# Mutating a nanobody against a bacterial cupin protein

The target was a bacterial (S)-ureidoglycine aminohydrolase cupin domain-containing protein.

Target sequence: MNISSIIPIGREGRTAFVPPLDSYQILSDSWIEQEFHSLRTRSSQVTVGYWTGEPGRVRIEPWPYTEVCVIKAGRVAVVDSDGRQREFGPGDSFIVPKGFVGEWVTLEPAAKVFIAVE

Starting nanobody, numbered sequentially along the chain rather than by an antibody scheme: QVQLVESGGGLVQAGGSLRLSCAASGSVSSKDVMGWYRQAPGKQRELVAAITGRGRAVYADSVKGRFTISRDNAKNTVYLQMNSLKPGDTAVYYCNLQQRVGAGFEPYWGQGTQVTVSS

Here is the predicted structure of the unmutated complex.
Amino acid sequence: MNISSIIPIGREGRTAFVPPLDSYQILSDSWIEQEFHSLRTRSSQVTVGYWTGEPGRVRIEPWPYTEVCVIKAGRVAVVDSDGRQREFGPGDSFIVPKGFVGEWVTLEPAAKVFIAVE
Amino acid sequence: QVQLVESGGGLVQAGGSLRLSCAASGSVSSKDVMGWYRQAPGKQRELVAAITGRGRAVYADSVKGRFTISRDNAKNTVYLQMNSLKPGDTAVYYCNLQQRVGAGFEPYWGQGTQVTVSS
């Protein structure tokens, strides 16, 4: 195994996918996001990729997997069912656990590295 | 299993229009995301447009205002209306369907249909 086995995480040279949205409730006038996958394990138990999104807000009930997020650009917030929120910007990292019920807010055009774990 | 069958490609003059159709069969759901991608010779396959089961559409910047994606959930069919075609739109157009599997998606692809726009 050599240097060609190293997989960069990013959008360059990758197909853009639009996630299925049926589990989301769109709360803003629009919702635009794309994913670029660097690694998908067998049966997609783990997906590693890059995400881009435009300003918007969705409710997710519940998060269908545990998601590690590393913010690369812009600002986002996660809001719980009590309306309490945490905001994250470039360089911040956080985990949304599987089963979390709340909102994702893209506050400005944003990008993140993500690891989704079933 | 999912099968995707494209139709509607062909040769057209610049400024003209084409309508692509793609029928999905097999283990499909109205919750699946459907879309169109294209690949010109020597280029990577790129997203053209995608549409969710609820009808939310996303477009590549290069086709906004000229292309319209639509969907008939009863027929599991997606359409791409392509207007004001330019020579740069020449490519093989692929139908795509994405199903959620675990923490990711399972993509399915059609065989592709050629669109050629002459100057």
């Amino acid at each position: 195994m050599n240097i060609s086995s190293i997989i960069p995480i990013g959008r360059e040279g990758r197909t853009a996918f639009v996630p299925p949205l049926d589990s989301y409730q769109i709360l803003s006038d629009s919702w635009i996001e794309q994913e670029f996958h660097s690694l998908r394990t067998r049966s997609s138990q783990v997906t590693v990729g890059y995400w881009t999104g435009e300003p918007g807000r969705v409710r997710i009930e519940p998060w269908p997997y545990t998601e590690v997020c590393v913010i690369k650009a812009g600002r986002v917030a996660v809001v719980d069912s009590d309306g309490r929120q945490r905001e994250f910007g470039p360089g911040d990292s956080f985990i949304v656990p599987k089963g979390f019920v709340g909102e994702w807010v893209t506050l400005e055009p944003a990008a993140k590295v993500f690891i989704a774990v079933e | 299993q999912v099968q995707l069958v494209e139709s509607g490609g062909g040769l057209v003059q610049a400024g003209g229009s084409l309508r692509l159709s793609c029928a999905a069969s097999g283990s499909v759901s109205s919750k699946d995301v459907m879309g169109w991608y294209r690949q010109a010779p020597g280029k990577q396959r790129e997203l053209v447009a995608a549409i969710t089961g609820r009808g939310r559409a996303v477009y590549a910047d290069s086709v906004k205002g000229r292309f319209t994606i639509s969907r008939d959930n009863a027929k599991n069919t997606v359409y791409l209306q392509m207007n004001s075609l330019k020579p740069g739109d020449t490519a093989v157009y692929y139908c795509n369907l994405q199903q959620r599997v675990g923490a990711g998606f399972e993509p399915y692809w059609g065989q592709g249909t050629q669109v050629t726009v002459s100057s």

Every structure and binding outcome here came from computation, and none was measured in an experiment.

Step 1. The V33G/F105Q variant was predicted to bind far less strongly than the reference, which was the starting design. V33 in CDR1 had rested against target P20, while F105 in CDR3 had lain against target P19, P20 and H37, with its backbone hydrogen-bonded to target R40. The variant could not be placed reliably. Losing hydrophobic cover for the prolines may have hurt, though neither mutation could be blamed alone.

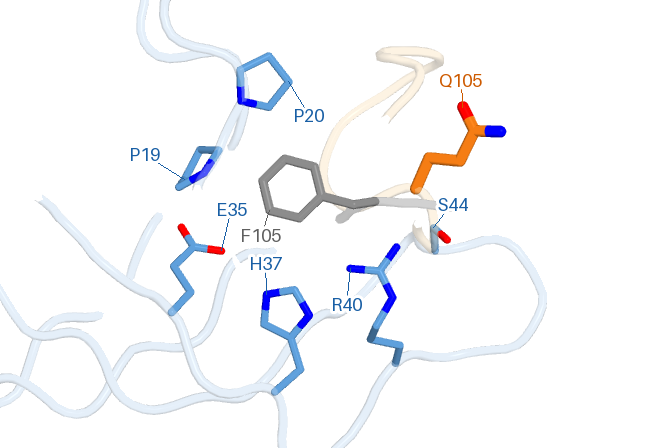
F105Q beside target P19, P20, H37 and R40, with the old side chain gray, the new one orange and target residues blue. Throughout, dashed lines are the polar contacts of just the one model drawn; the text counts only contacts that most of the models share.

Step 2. A103L scored far worse than the reference for predicted binding. A103 in CDR3 had nestled among target Y65, A116, V117 and E118, its backbone hydrogen-bonded to target T47, E118 and the S44 backbone. With leucine, no dependable complex emerged, perhaps because the larger side chain did not fit such close quarters.

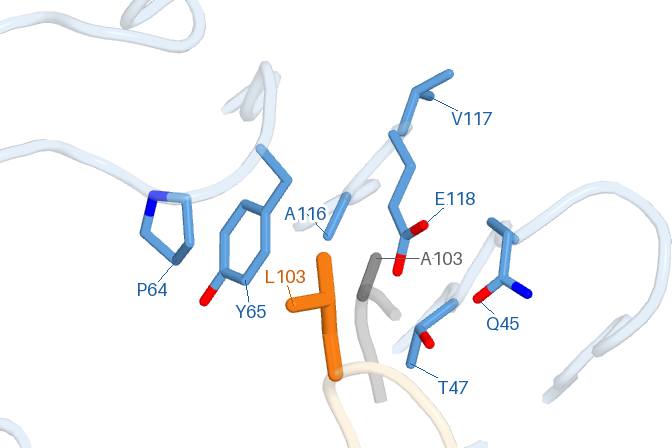
A103L with target T47, Y65, A116, V117 and E118.

Step 3. According to the model, A50Y likely weakened binding relative to the reference. The methyl group of A50 in CDR2 had sat against target V18. The variant's position was uncertain, but a tyrosine ring plausibly needed more room than this contact offered.

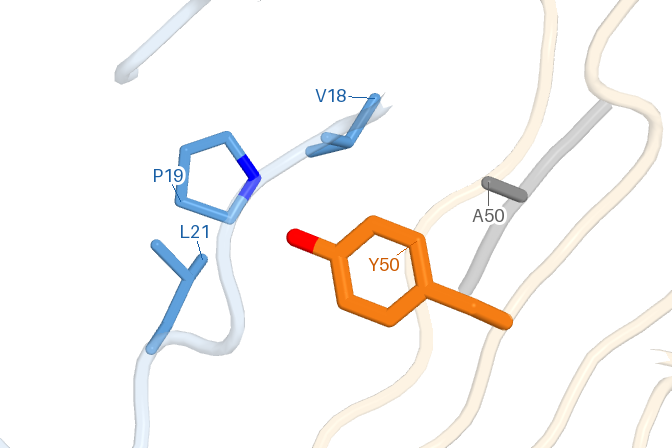
A50Y near target V18, P19 and L21.

Step 4. The F105W variant seemed, in the prediction, to bind much more weakly than the reference. Tryptophan kept the aromatic character of the residue facing target P19, P20 and H37, yet gave no trustworthy binding arrangement. Its double ring may have been too bulky.

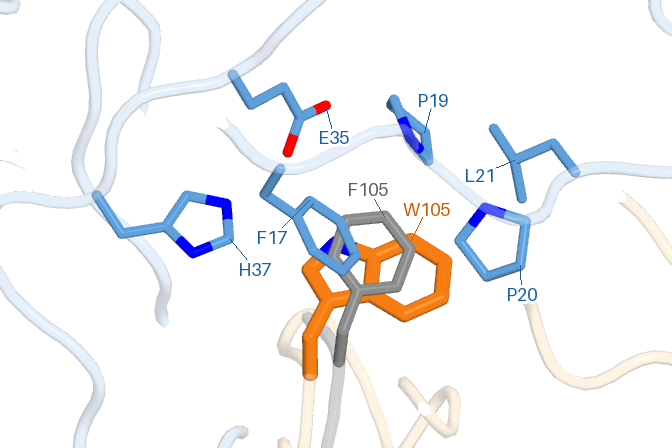
F105W with target F17, P19, P20 and H37.

Step 5. For V33P/G102K, the computed verdict was far worse than the reference. V33 had contacted target P20, and G102 in CDR3 had only grazed target S43, S44, Y65 and E118. The model could not settle on a complex. Proline restricts the backbone and replacing glycine removes flexibility, so either mutation might have disturbed its loop.

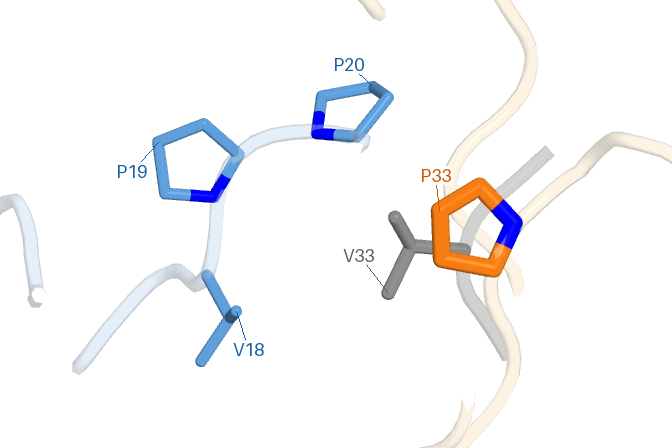
V33P near target V18, P19 and P20.

Step 6. The model suggested that G102S greatly diminished binding compared with the reference. Serine added just a small polar side chain near target S43, S44 and E118, yet the variant had no reliable placement. Glycine's faint contacts did not explain so large a loss.

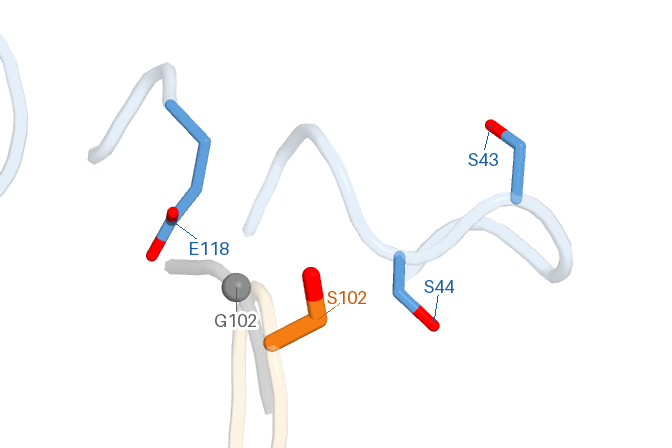
G102S beside target S43, S44 and E118.

Step 7. The A103I variant was expected to bind far less strongly than the reference. Like leucine, isoleucine left the complex unresolved. It branches right next to the backbone, so it could have crowded target Y65 and A116 and disrupted the hydrogen bonds that held this part of CDR3.

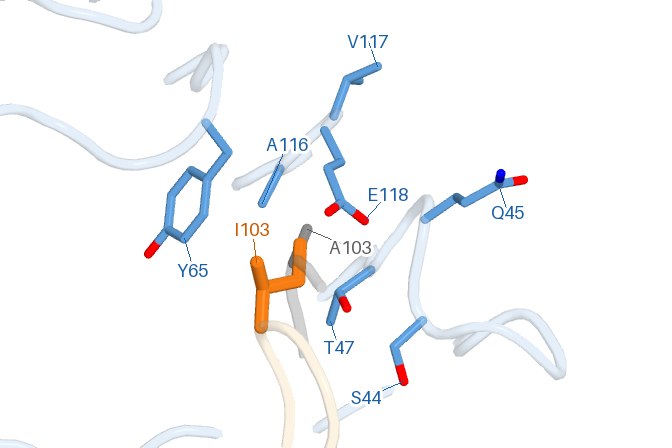
A103I among target S44, T47, Y65, A116 and E118.

Step 8. F105Y came out worse than the reference in predicted binding. Tyrosine kept the contact with target P20 and the backbone hydrogen bond to target R40, but lost target P19 and H37. The added hydroxyl, which takes up space and is costly to bury without a partner, may have shifted the ring.

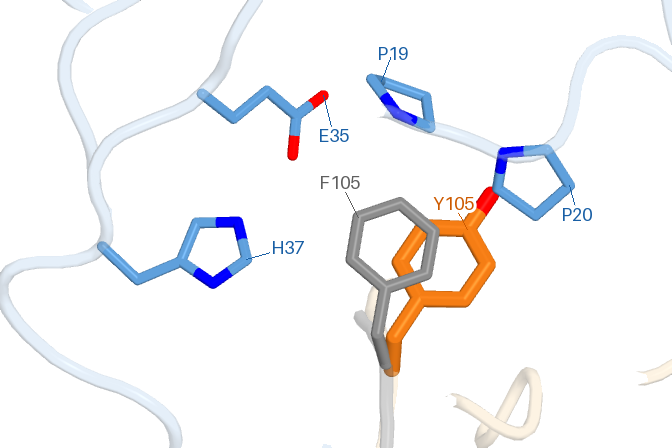
F105Y with target P19, P20, E35 and H37.

Step 9. By the model's account, T52N/G102R likely reduced binding far below that of the reference. T52 in CDR2 had leaned on target L21, while G102 had made only glancing contacts. No credible complex was found. Asparagine lacks threonine's methyl group and may have suited the leucine poorly, but the two effects could not be separated.

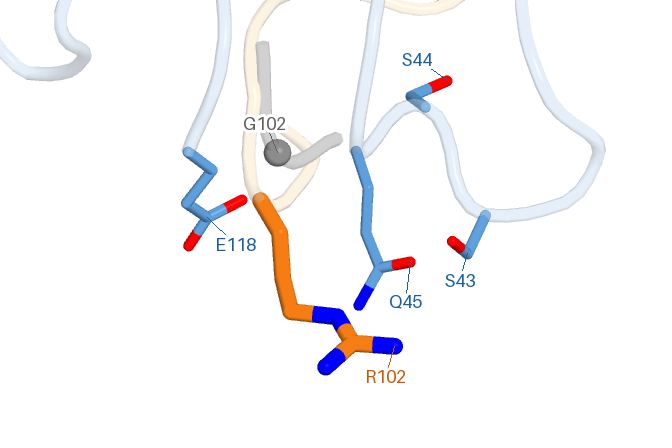
G102R near target S43, S44, Q45 and E118.

Step 10. The A103G variant appeared in the model to bind much less strongly than the reference, and could not be positioned with confidence. Glycine removed the methyl group lodged by target Y65 and A116 and probably loosened the backbone. With both larger and smaller residues faring badly, alanine looked like a close fit.

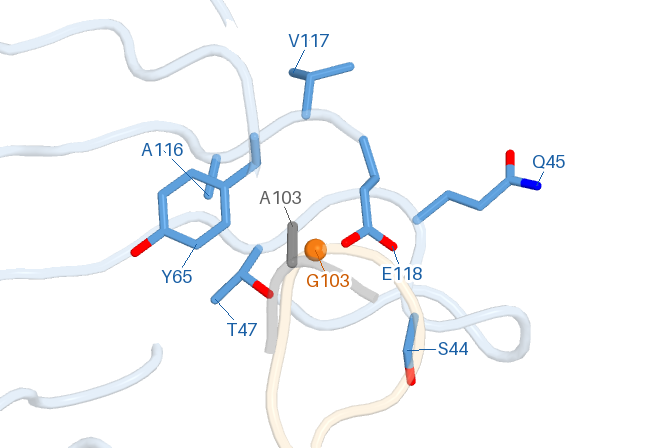
A103G with target S44, T47, Y65, A116 and E118.

Step 11. R56S rated better than the reference for predicted binding. R56 in CDR2 had lain against target I26, which serine only brushed. Elsewhere, binder V33 gained contact with target V18 and binder R100 formed a salt bridge with target D22, while binder V101 left target S43. Removing a long, charged side chain from beside a hydrophobic residue may have let the nanobody settle more favorably. R56S was carried into the new reference.

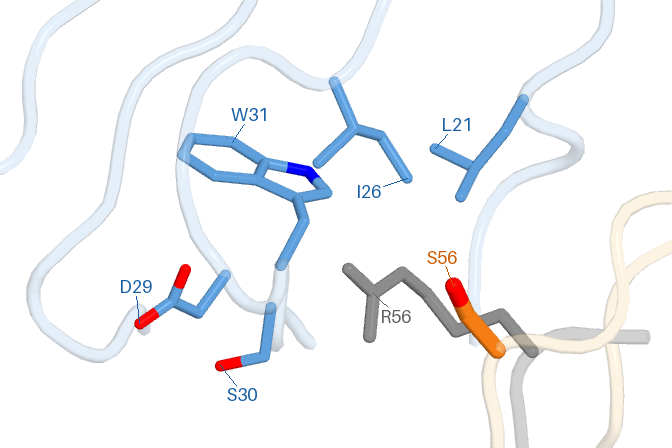
R56S near target L21, I26 and W31.

Step 12. From what the model said, G102R likely had little effect on binding. Where glycine had hardly engaged the target, arginine hydrogen-bonded to target S43, lay along S44, Q45 and E118, and formed a salt bridge with E118. Binder V101 also reached target S44. The contacts did not explain the lack of a gain, and the reference stayed unchanged.

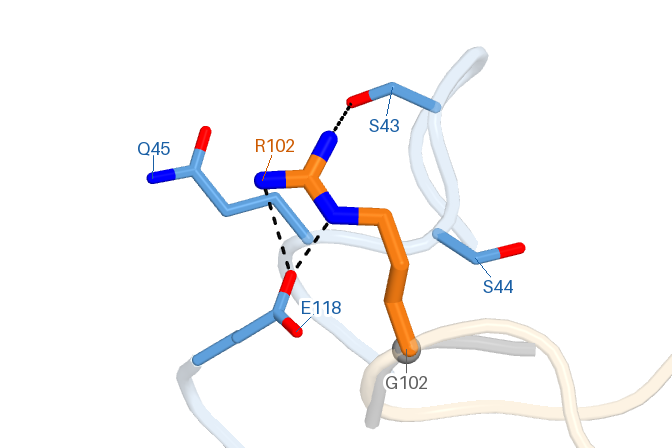
G102R with target S43, S44, Q45 and E118.

Step 13. The R54V/F105I variant was predicted to bind far more strongly than the reference. In CDR2, R54 had hydrogen-bonded to the backbone of target Y24, whereas valine only skimmed target L21 and I26. Isoleucine at 105 gave up phenylalanine's contact with target F17 but kept P19, P20, H37 and the backbone bond to R40. Binder Q98 gained a hydrogen bond to the target V18 backbone, V101 met target S44, and E106 came against target R40. Meanwhile, binder R100 lost its bonds to target D22 and the P20 backbone, and binder W109 left target F17. A smaller hydrophobe at 105 may have seated CDR3 better, or shedding another CDR2 arginine may have helped. Neither mutation was tested alone, and both entered the reference.

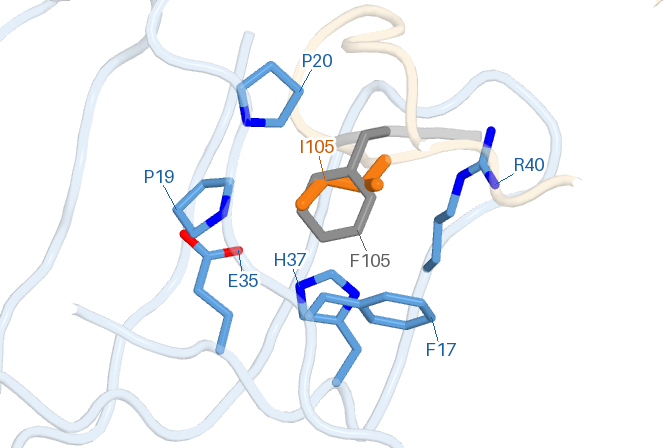
F105I with target F17, P19, P20, H37 and R40.

Step 14. For E106Q, the prediction was weaker binding than the reference. E106 in CDR3 had rested against target R40 and formed a salt bridge with it. Glutamine, similar in size but neutral, made no lasting contact with the target, which suggested that the negative charge mattered.

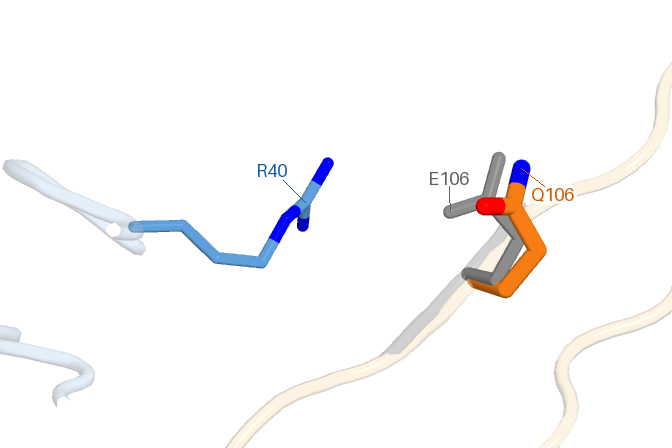
E106Q beside target R40.

Step 15. The model indicated that A57V likely left binding about level with the reference. Alanine and valine at this CDR2 position both made only marginal contact with target I32, so the extra bulk apparently had little to act on. Binder Q98 lost its hydrogen bond to the target V18 backbone, and the mutation was not kept.

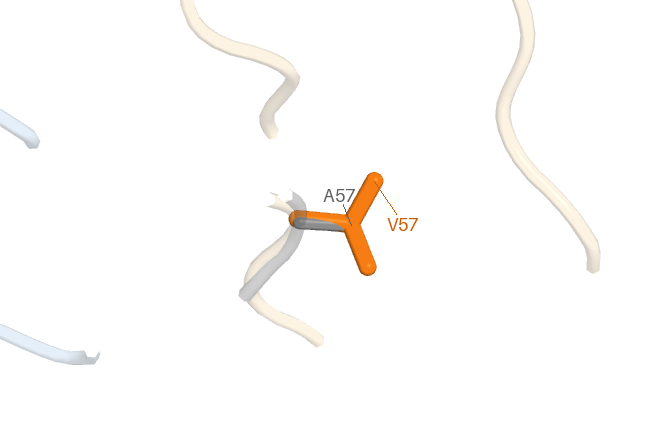
A57V, with no target residue close enough to be drawn.

Step 16. The G102R variant, now built on R54V/R56S/F105I, was expected to bind more strongly than the reference. Glycine's slight contacts gave way to a hydrogen bond with the target S43 backbone, contacts with target S44, Q45 and E118, and a salt bridge with E118. These closely resembled the contacts in step 12, so their value seemed to depend on the rest of the binder. G102R joined the reference.

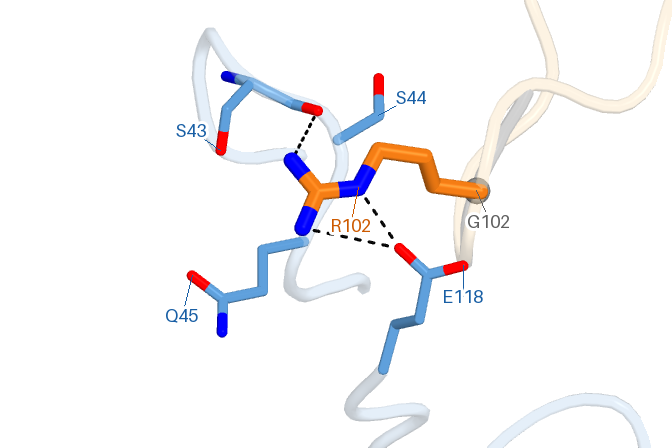
G102R alongside target S43, S44, Q45 and E118.

Step 17. R102L fell far below the reference in computed binding. Leucine still touched target S44 and E118 but lost Q45, the salt bridge and the S43 hydrogen bond. Binder Q98 also lost its bond to target V18, and binder E106 no longer lay against target R40. New hydrogen bonds, from binder S56 to target W31 and binder G104 to target S44, did not compensate. This polar patch probably favored arginine's charge and hydrogen bonding over hydrophobic bulk.

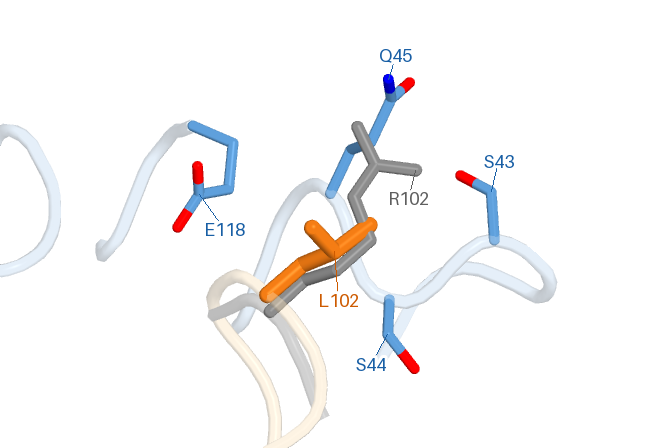
R102L with target S43, S44, Q45 and E118.

Step 18. According to the model, R100K likely diminished binding relative to the reference. R100 in CDR3 had lain against target P20 and Y65, while lysine kept P20 but traded Y65 for D22. Binder I105 and W109 gained target F17, but I105 lost target P19, Q98 lost its bond to target V18, and E106 eased away from target R40. Since the charge was unchanged, arginine's broad, flat tip may have been what suited the tyrosine.

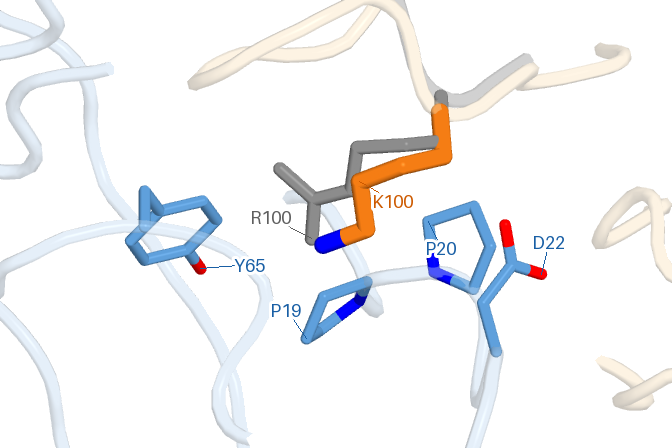
R100K near target P19, P20, D22 and Y65.

Step 19. The R100N variant was predicted to bind far less strongly than the reference. The short asparagine scarcely reached target P20 and missed Y65. Binder R102 took up contacts with target Y65 and E35 but lost its bond to the S43 backbone. Binder V101 left target S44, and Q98 again lost its bond to target V18. As with lysine, replacing R100 seemed to unsettle the surrounding loop.

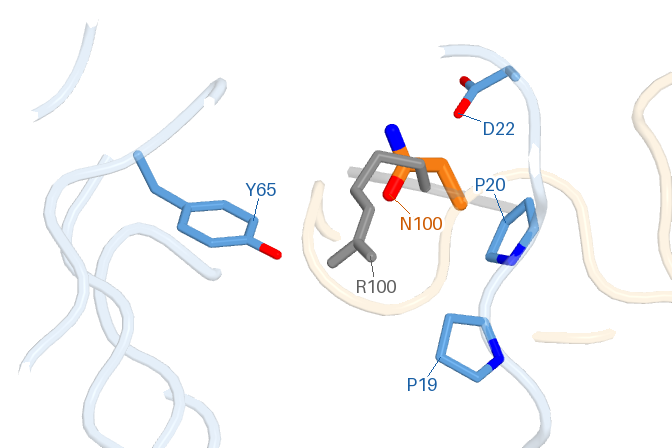
R100N near target P19, P20, D22 and Y65.

The best design overall was the step 16 reference, R54V/R56S/G102R/F105I. It had a confidently modelled interface and was predicted to bind far better than the start.

Final sequence: QVQLVESGGGLVQAGGSLRLSCAASGSVSSKDVMGWYRQAPGKQRELVAAITGVGSAVYADSVKGRFTISRDNAKNTVYLQMNSLKPGDTAVYYCNLQQRVRAGIEPYWGQGTQVTVSS

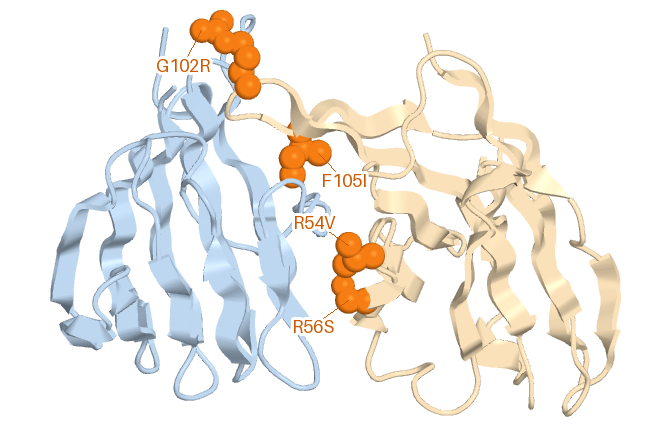
The whole final complex, with the target pale blue, the binder pale orange and the side chains that differ from the start as orange spheres.

For this target, the predictions favored a closely fitted CDR3. Binder position 103 called for alanine, with its methyl against target Y65 and A116 and its backbone bonded to target S44 and T47. Position 105 suited a moderately sized hydrophobe against target P19, P20 and H37, with isoleucine in the best design, although its benefit was never separated from that of R54V. Around these, the model preferred R100 against target P20 and Y65, E106 paired with target R40, and R102 paired with target E118, the last helping only once R54V/F105I was present.

Outside CDR3, the favored design covered target V18, P20 and L21 with compact side chains at binder positions 33, 50 and 52, and carried shorter residues in place of the arginines at 54 and 56. Binder Y37 and Q98 hydrogen-bonded to the target backbone at A16 and V18, though neither was mutated. The predictions argued against glycine, leucine or isoleucine at 103, tyrosine or tryptophan at 105, tyrosine at 50, serine or leucine at 102, lysine or asparagine at 100, and losing the negative charge at 106.